The binder covers a patch of helix and neighbouring loops on a response regulatory domain-containing protein from rosids, where leucine and isoleucine side chains lie among lysines. All structures and binding effects here come from computation rather than measurement, and may be mistaken.

Target sequence: MDATSAASSSSSAKGVMENEEQPHVLAVDDSLIDRKLIEKLLKNSSCKVTTAENGPRALEFLGLGDGQHSNLESRISKVNLIITDYCMPGMTGYELLKKVKESSIMKEVPVVIVSSENVPTRINKCLEEGAQMFMLKPLKQSDVKKLRCQLMS

Starting minibinder: MLPRSERERRLARLIDRARRVGARGERFSPDEADRFLDELLEVADDPGDVIRRYGLDRYFPRR

Predicted structure:
Amino acid sequence: MDATSAASSSSSAKGVMENEEQPHVLAVDDSLIDRKLIEKLLKNSSCKVTTAENGPRALEFLGLGDGQHSNLESRISKVNLIITDYCMPGMTGYELLKKVKESSIMKEVPVVIVSSENVPTRINKCLEEGAQMFMLKPLKQSDVKKLRCQLMS
Amino acid sequence: MLPRSERERRLARLIDRARRVGARGERFSPDEADRFLDELLEVADDPGDVIRRYGLDRYFPRR
Repeated sequence: MDATSAASSSSSAKGVMENEEQPHVLAVDDSLIDRKLIEKLLKNSSCKVTTAENGPRALEFLGLGDGQHSNLESRISKVNLIITDYCMPGMTGYELLKKVKESSIMKEVPVVIVSSENVPTRINKCLEEGAQMFMLKPLKQSDVKKLRCQLMS
Repeated sequence: MLPRSERERRLARLIDRARRVGARGERFSPDEADRFLDELLEVADDPGDVIRRYGLDRYFPRR
């Protein structure tokens, strides 16, 4: 029986967010209230949360900032999911998504775009560029539960 | 899980609490804001909608 199936060994290496570690989410939003709400919803779902007020601060945290020339900093923090607002001054969530997907280190991290506007061309651009999902604000606890399930896919 | 009528009464009290803060010309302290959001999450399926519908964002601390 037991074949020690390769699936069990390889799959367990990938889906390790069972009950041992909290998933770590980077939540990016320039709205104080929306940032606090998503942080609380994520913590209610047993996630570790880091917040950023804008795209550049998010990139600094990820080690991808404009002034960053060292790959050492990009290896400091493990992030399992990035959730970002679309409409932010200076750098949109789409632009943030592109920078994350250009990184050989961070491109495998799922990125979810949230927006208060349902604009199909924006949705399609984000999904084509590799966004895991596009969701309409305001988010609810059920939305966050769905996101947590996808972290284990 | 709170019954629907209980959730509605608690929601009304939360909205009233925020309005009283505003009536004093004040904003929630950081601790009050965190508690308010925790309580709102217990009773509202869509807390962001409540905040926007009742204009409550104006009573929260600035960044």

The binder's second helix lies against target K36, L37, K40 and L41, while its third helix and nearby loops reach target I33, L37 and the loop around K140. Residues belong to the binder unless marked as the target's. Each mutant is built on and compared with the baseline, the best design so far.

What does D49E do to a third-helix aspartate that only grazes target P138?

Result: Predicted binding is essentially unchanged, and the baseline stays. The glutamate finds no lasting partner, so this position seems to contribute little here.

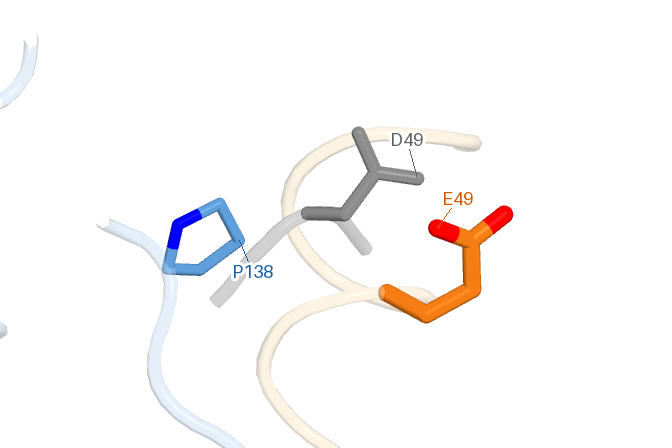
D49E near target P138, with the old side chain in gray, the new one in orange and target residues in blue. Throughout, dashed lines are the polar contacts of just the one model drawn; the text counts only contacts that most of the models share.

On the second helix, D34 forms salt bridges with target K36 and K40, and D38 with target K40. How does D34Y/D38W fare?

Result: The modelled interaction gets much weaker, and the binder can no longer be placed reliably. Bulky, uncharged rings probably cannot replace carboxylates facing lysines, although the changes are not tested separately.

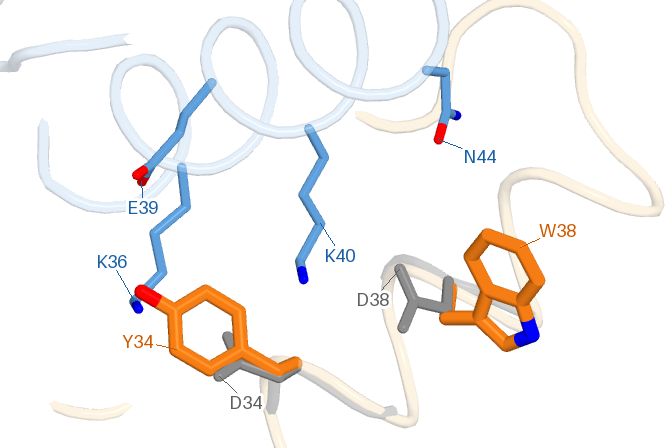
D34Y/D38W with target K36, E39, K40 and N44.

P30, on the second helix, has no stable contact, while P61 and R63 in the tail brush target L32. What follows from P30S/P61E/R63Q?

Result: Predicted binding is greatly improved, and this mutant becomes the baseline. S30 hydrogen-bonds to target K36, and A33 now rests against that lysine. E61 still skims target L32, and Q63 skims target L32, R35 and E53. The new hydrogen bond is a plausible contributor, but the gain belongs to the changes as a group.

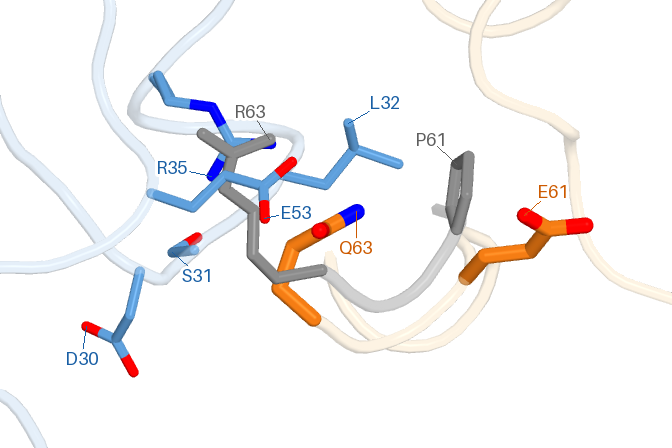
R63Q and P61E with target D30, S31, L32, R35 and E53.

D38 pairs with target K40, and Q63 lightly touches target L32, R35 and E53. What is the effect of D38E/Q63F?

Result: The pair is expected to reduce affinity sharply. E38 keeps its salt bridge and F63 lies against target E53, but D34 loses its bridge to target K40. The longer acid may disturb how that lysine is shared, or the ring may suit its charged surroundings poorly.

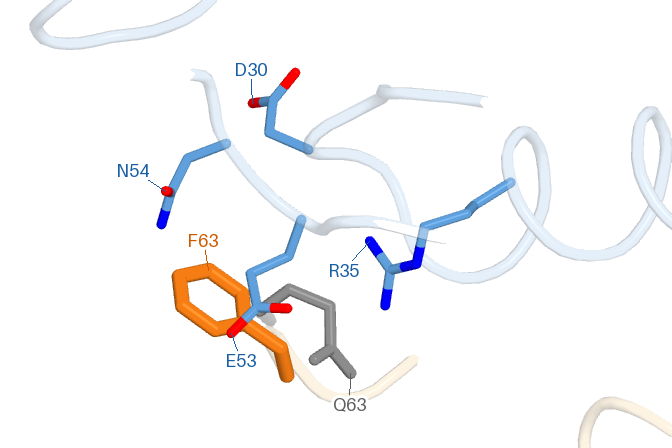
Q63F with target D30, R35, E53 and N54.

In the third helix, P47 contacts target L37, G48 grazes target L37 and P138, and R52 leans on target P138. What happens with P47K/G48E/R52K?

Result: Predicted binding is greatly reduced, with no dependable binding mode left. Placing charges beside a target leucine may be costly, and replacing proline and glycine could alter the start of the helix.

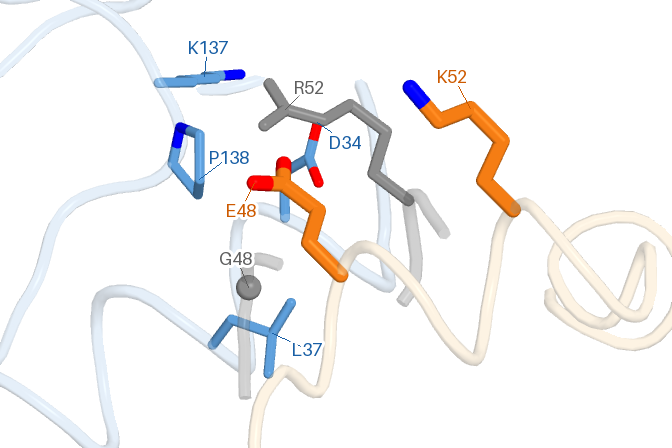
G48E and R52K with target D34, L37, K137 and P138.

A33 sits against target K36, D38 bridges to target K40, and R52 meets target P138. How does A33G/D38A/R52H compare?

Result: The modelled interaction becomes far weaker, and the binder's position is uncertain. Alanine cannot make the salt bridge and glycine tends to destabilize helices, but the histidine could also be responsible.

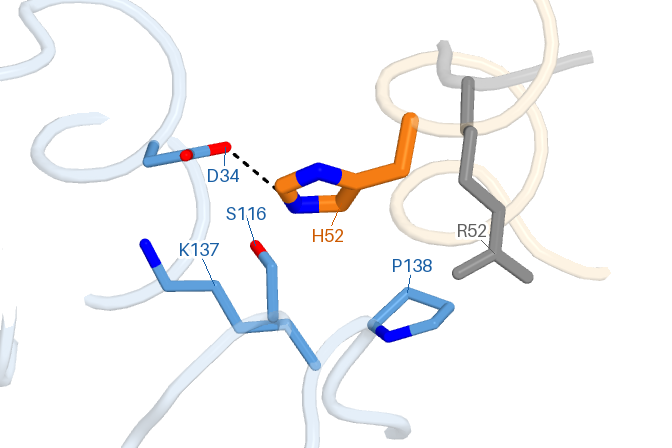
R52H with target D34, S116, K137 and P138.

L41, on the second helix, lies along target K40. What does L41Y bring?

Result: A large reduction in affinity is expected. The tyrosine reaches target L37, K40 and L41, yet D34 loses its bridge to target K40 and P47 leaves target L37. The ring seems to gain its own contacts at its neighbours' expense.

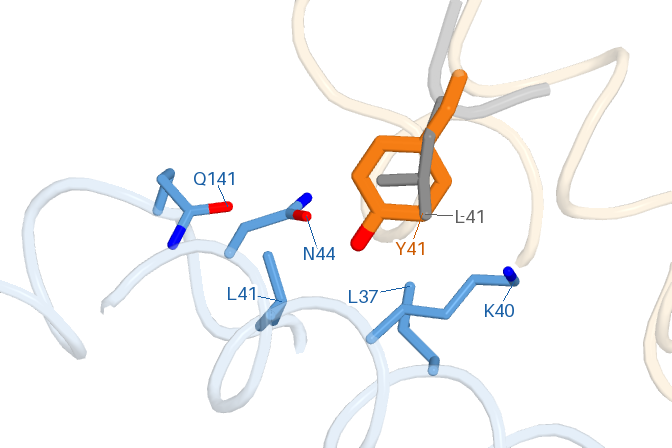
L41Y with target L37, K40, L41, N44 and Q141.

What about L41K, at that same leucine beside target K40?

Result: Predicted binding is again much reduced. The lysine makes no lasting contact, and P47 comes away from target L37. A positive charge is probably unwelcome next to target K40. With the tyrosine mutant, this suggests the site prefers a nonpolar side chain of moderate size.

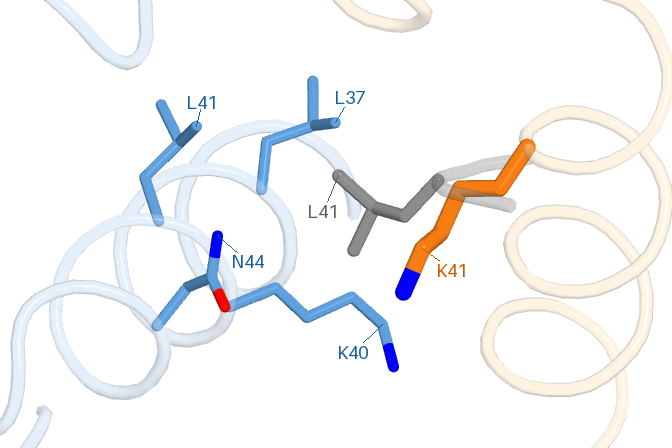
L41K with target L37, K40, L41 and N44.

S30 hydrogen-bonds to target K36. How does S30L affect the complex?

Result: The modelled interaction gets weaker. Leucine settles against target L32 but has no hydroxyl to offer the lysine, which suggests that the hydrogen bond is worth more than the nonpolar contact.

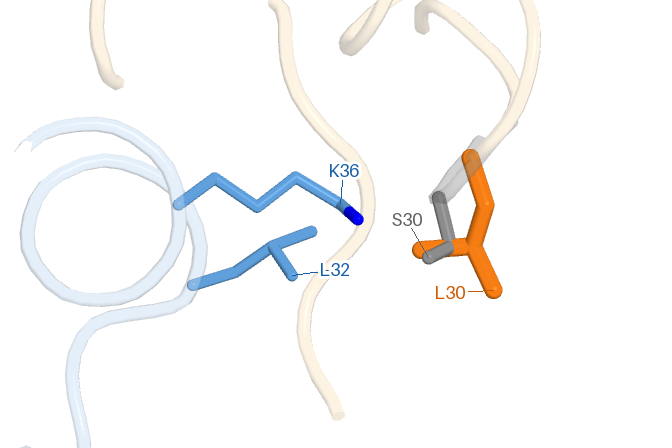
S30L with target L32 and K36.

R52 rests on target P138, and D57, in a loop, just reaches target I33. What comes of R52Q/D57A?

Result: This mutant is expected to enhance affinity and becomes the baseline. Q52 and A57 keep the contacts of their predecessors, so contacts do not explain the gain. Removing a positive charge near target K137, or a negative one near target I33, might help.

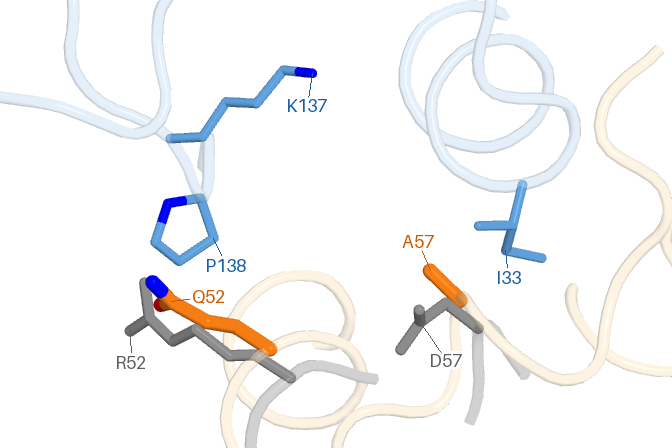
R52Q/D57A with target I33, K137 and P138.

P47 contacts target L37, Q52 target P138, and the tail's F60 target I33. What does P47M/Q52E/F60I do?

Result: Predicted binding is heavily reduced. M47 and I60 keep their partners, but E52 loses target P138 and the binder shifts. E61 gains hydrogen bonds to target S31 and the backbone of target L32, while S30, A33 and D34 give up contacts with target K36. Loosening the hold on that lysine probably outweighs the gains in the tail.

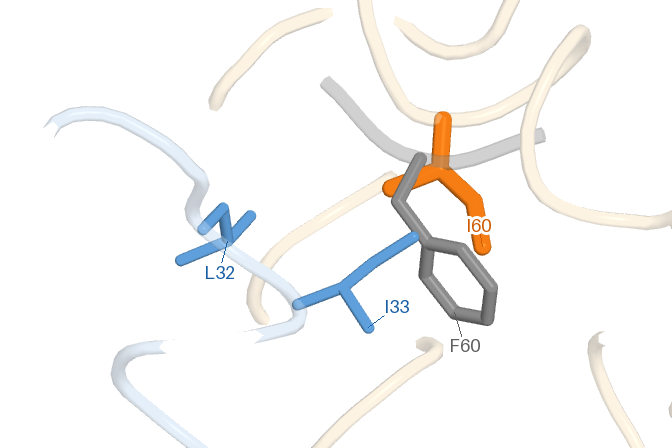
F60I with target L32 and I33.

A33 meets target L32 and K36, L37 nestles among target I33, K36, L37 and K40, and P47 also touches target L37. How does A33N/L37Y/P47A turn out?

Result: The modelled interaction is much weaker, and no trustworthy placement emerges. Larger, more polar side chains at 33 and 37 may crowd the centre of the interface, though no single change can be blamed.

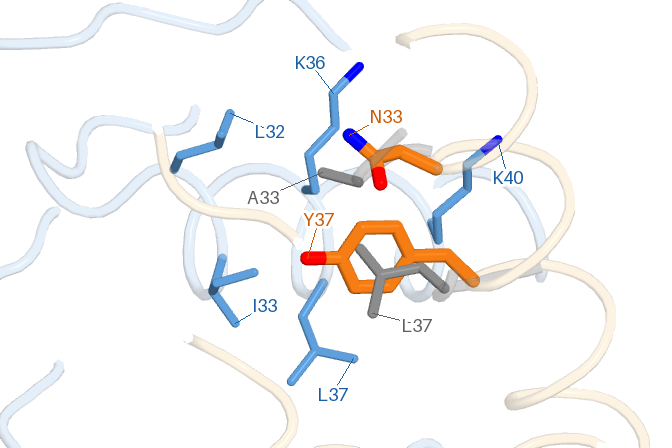
L37Y and A33N with target L32, I33, K36, L37 and K40.

What happens with L37E alone, at the leucine surrounded by target I33, K36, L37 and K40?

Result: This change is expected to reduce affinity severely, leaving the binder without a reliable position. Despite the nearby lysines, the site is probably nonpolar, lined by their carbon chains and by target I33 and L37. A carboxylate would be costly to bury there.

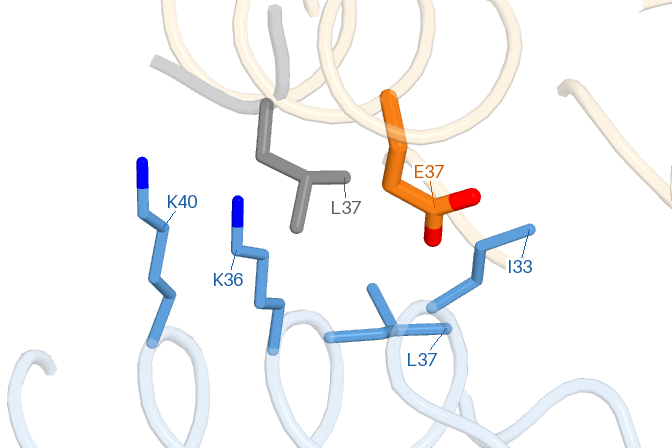
L37E with target I33, K36, L37 and K40.

S30 hydrogen-bonds to target K36, A33 lies against target L32 and K36, and E61 grazes target L32. What is the outcome of S30P/A33G/E61W?

Result: Predicted binding is reduced by a wide margin. W61 covers target L32 and K36, and L41 reaches target L41, but P30 and G33 hold no stable contacts. The binder shifts, D34 no longer rests against target K36, and L37 leaves target I33. The tryptophan apparently cannot make up for what the second helix loses.

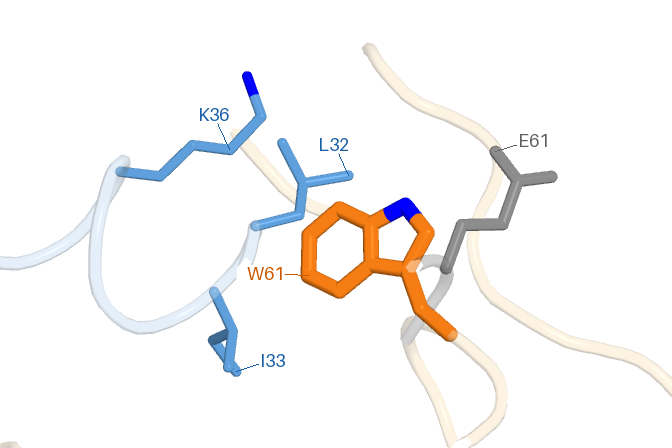
E61W with target L32, I33 and K36.

D46, in the loop before the third helix, lies against target K140. What does D46E do?

Result: The modelled interaction gets stronger, and this mutant becomes the baseline. E46 touches target K140 and Q141 and hydrogen-bonds to the latter's backbone. The backbone of D45 also bonds to target Q141, and D49 forms a salt bridge with target K140. The extra methylene likely supplies the reach to engage this target loop.

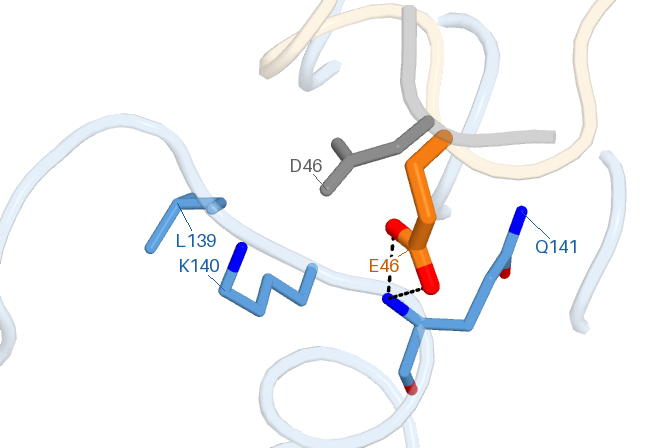
D46E with target L139, K140 and Q141.

E42, on the second helix, has no regular partner, and D49 now pairs with target K140. How does E42L/D49E fare?

Result: Predicted binding is about the same, so the baseline stays. L42 makes no lasting contact either, and E49 lies against target K140 without the salt bridge. That bridge may therefore be dispensable.

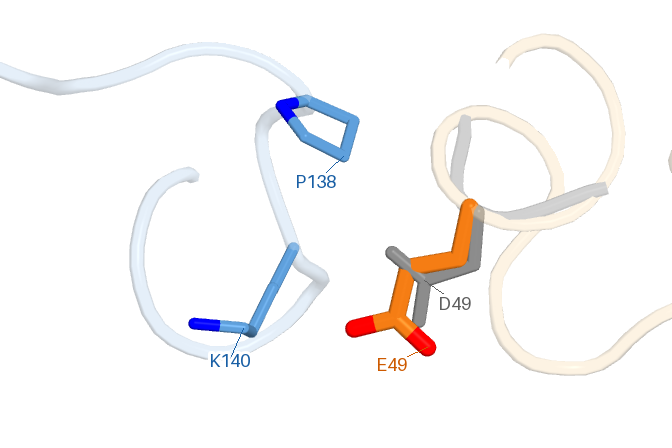
D49E with target P138 and K140.

D45 hydrogen-bonds through its backbone to target Q141, and F60 rests on target I33. What follows from D45F/F60S?

Result: Predicted binding is reduced. F45 only skims target Q141. S60 touches target L32 and I33 and bonds to the latter's backbone, while F28 gains contact with target I33 and L37 loses it. Either the lost bond at 45 or the altered nonpolar cover of target I33 could account for the decline.

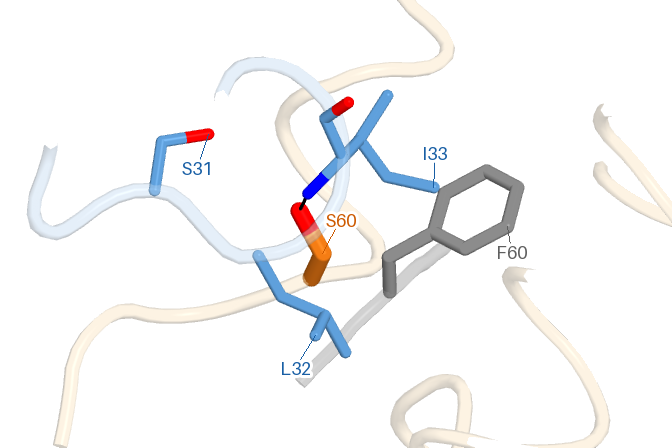
F60S with target S31, L32 and I33.

F28, in a loop, brushes target L32, L37 sits among target I33, K36, L37 and K40, and F60 contacts target I33. What is the effect of F28I/L37Y/F60L?

Result: The modelled interaction gets weaker. I28 grazes target L32 and I33, L60 stays on target I33, and Y37 keeps the leucine's partners while adding a hydrogen bond to the backbone of target I33. P47 reaches target L41 and E61 bonds to target S31, but A33 loses target K36. Tyrosine can thus be accommodated at 37, perhaps at some cost to the helix's fit, although its own effect is not isolated.

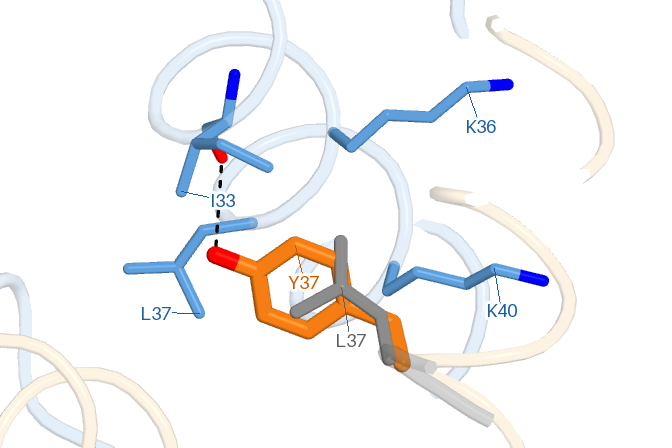
L37Y with target I33, K36, L37 and K40.

The best design overall carries P30S/D46E/R52Q/D57A/P61E/R63Q, and its predicted binding is greatly improved over the start.

Final sequence: MLPRSERERRLARLIDRARRVGARGERFSSDEADRFLDELLEVADEPGDVIQRYGLARYFERQ

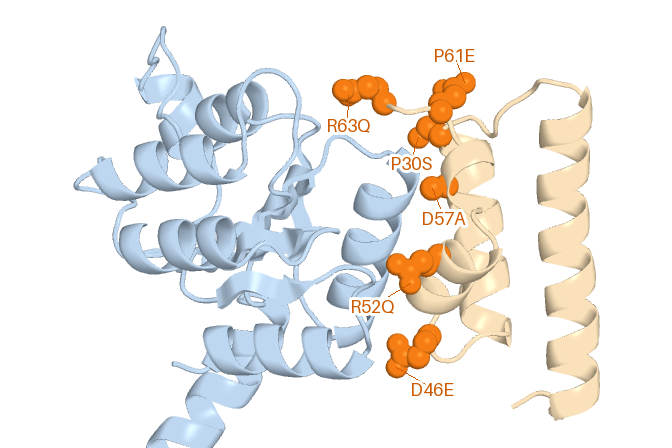
The whole final complex, with the target in pale blue, the binder in pale orange and side chains that differ from the start as orange spheres.

For this target, the predictions favor a nonpolar centre bordered by polar partners for its lysines. Leucine suits position 37, among target I33, K36, L37 and K40, and position 41, beside target K40. P47 covers target L37, while I51 and F60 cover target I33. Around them, the favored arrangement has serine at 30 and alanine at 33 against target K36, with aspartates at 34 and 38 pairing with target K36 and K40.

At the edges, glutamate at 46 is favored for reaching target K140 and Q141, neutral Q52 lies on target P138, and R62 pairs with target D30 and bonds backbone to backbone with target L32. Positions 42 and 49 appear tolerant. The predictions argue against an acid at 37, a lysine or bulky ring at 41, replacing the aspartates at 34 and 38 with aromatics, and trading the hold on target K36 and K40 for new contacts elsewhere.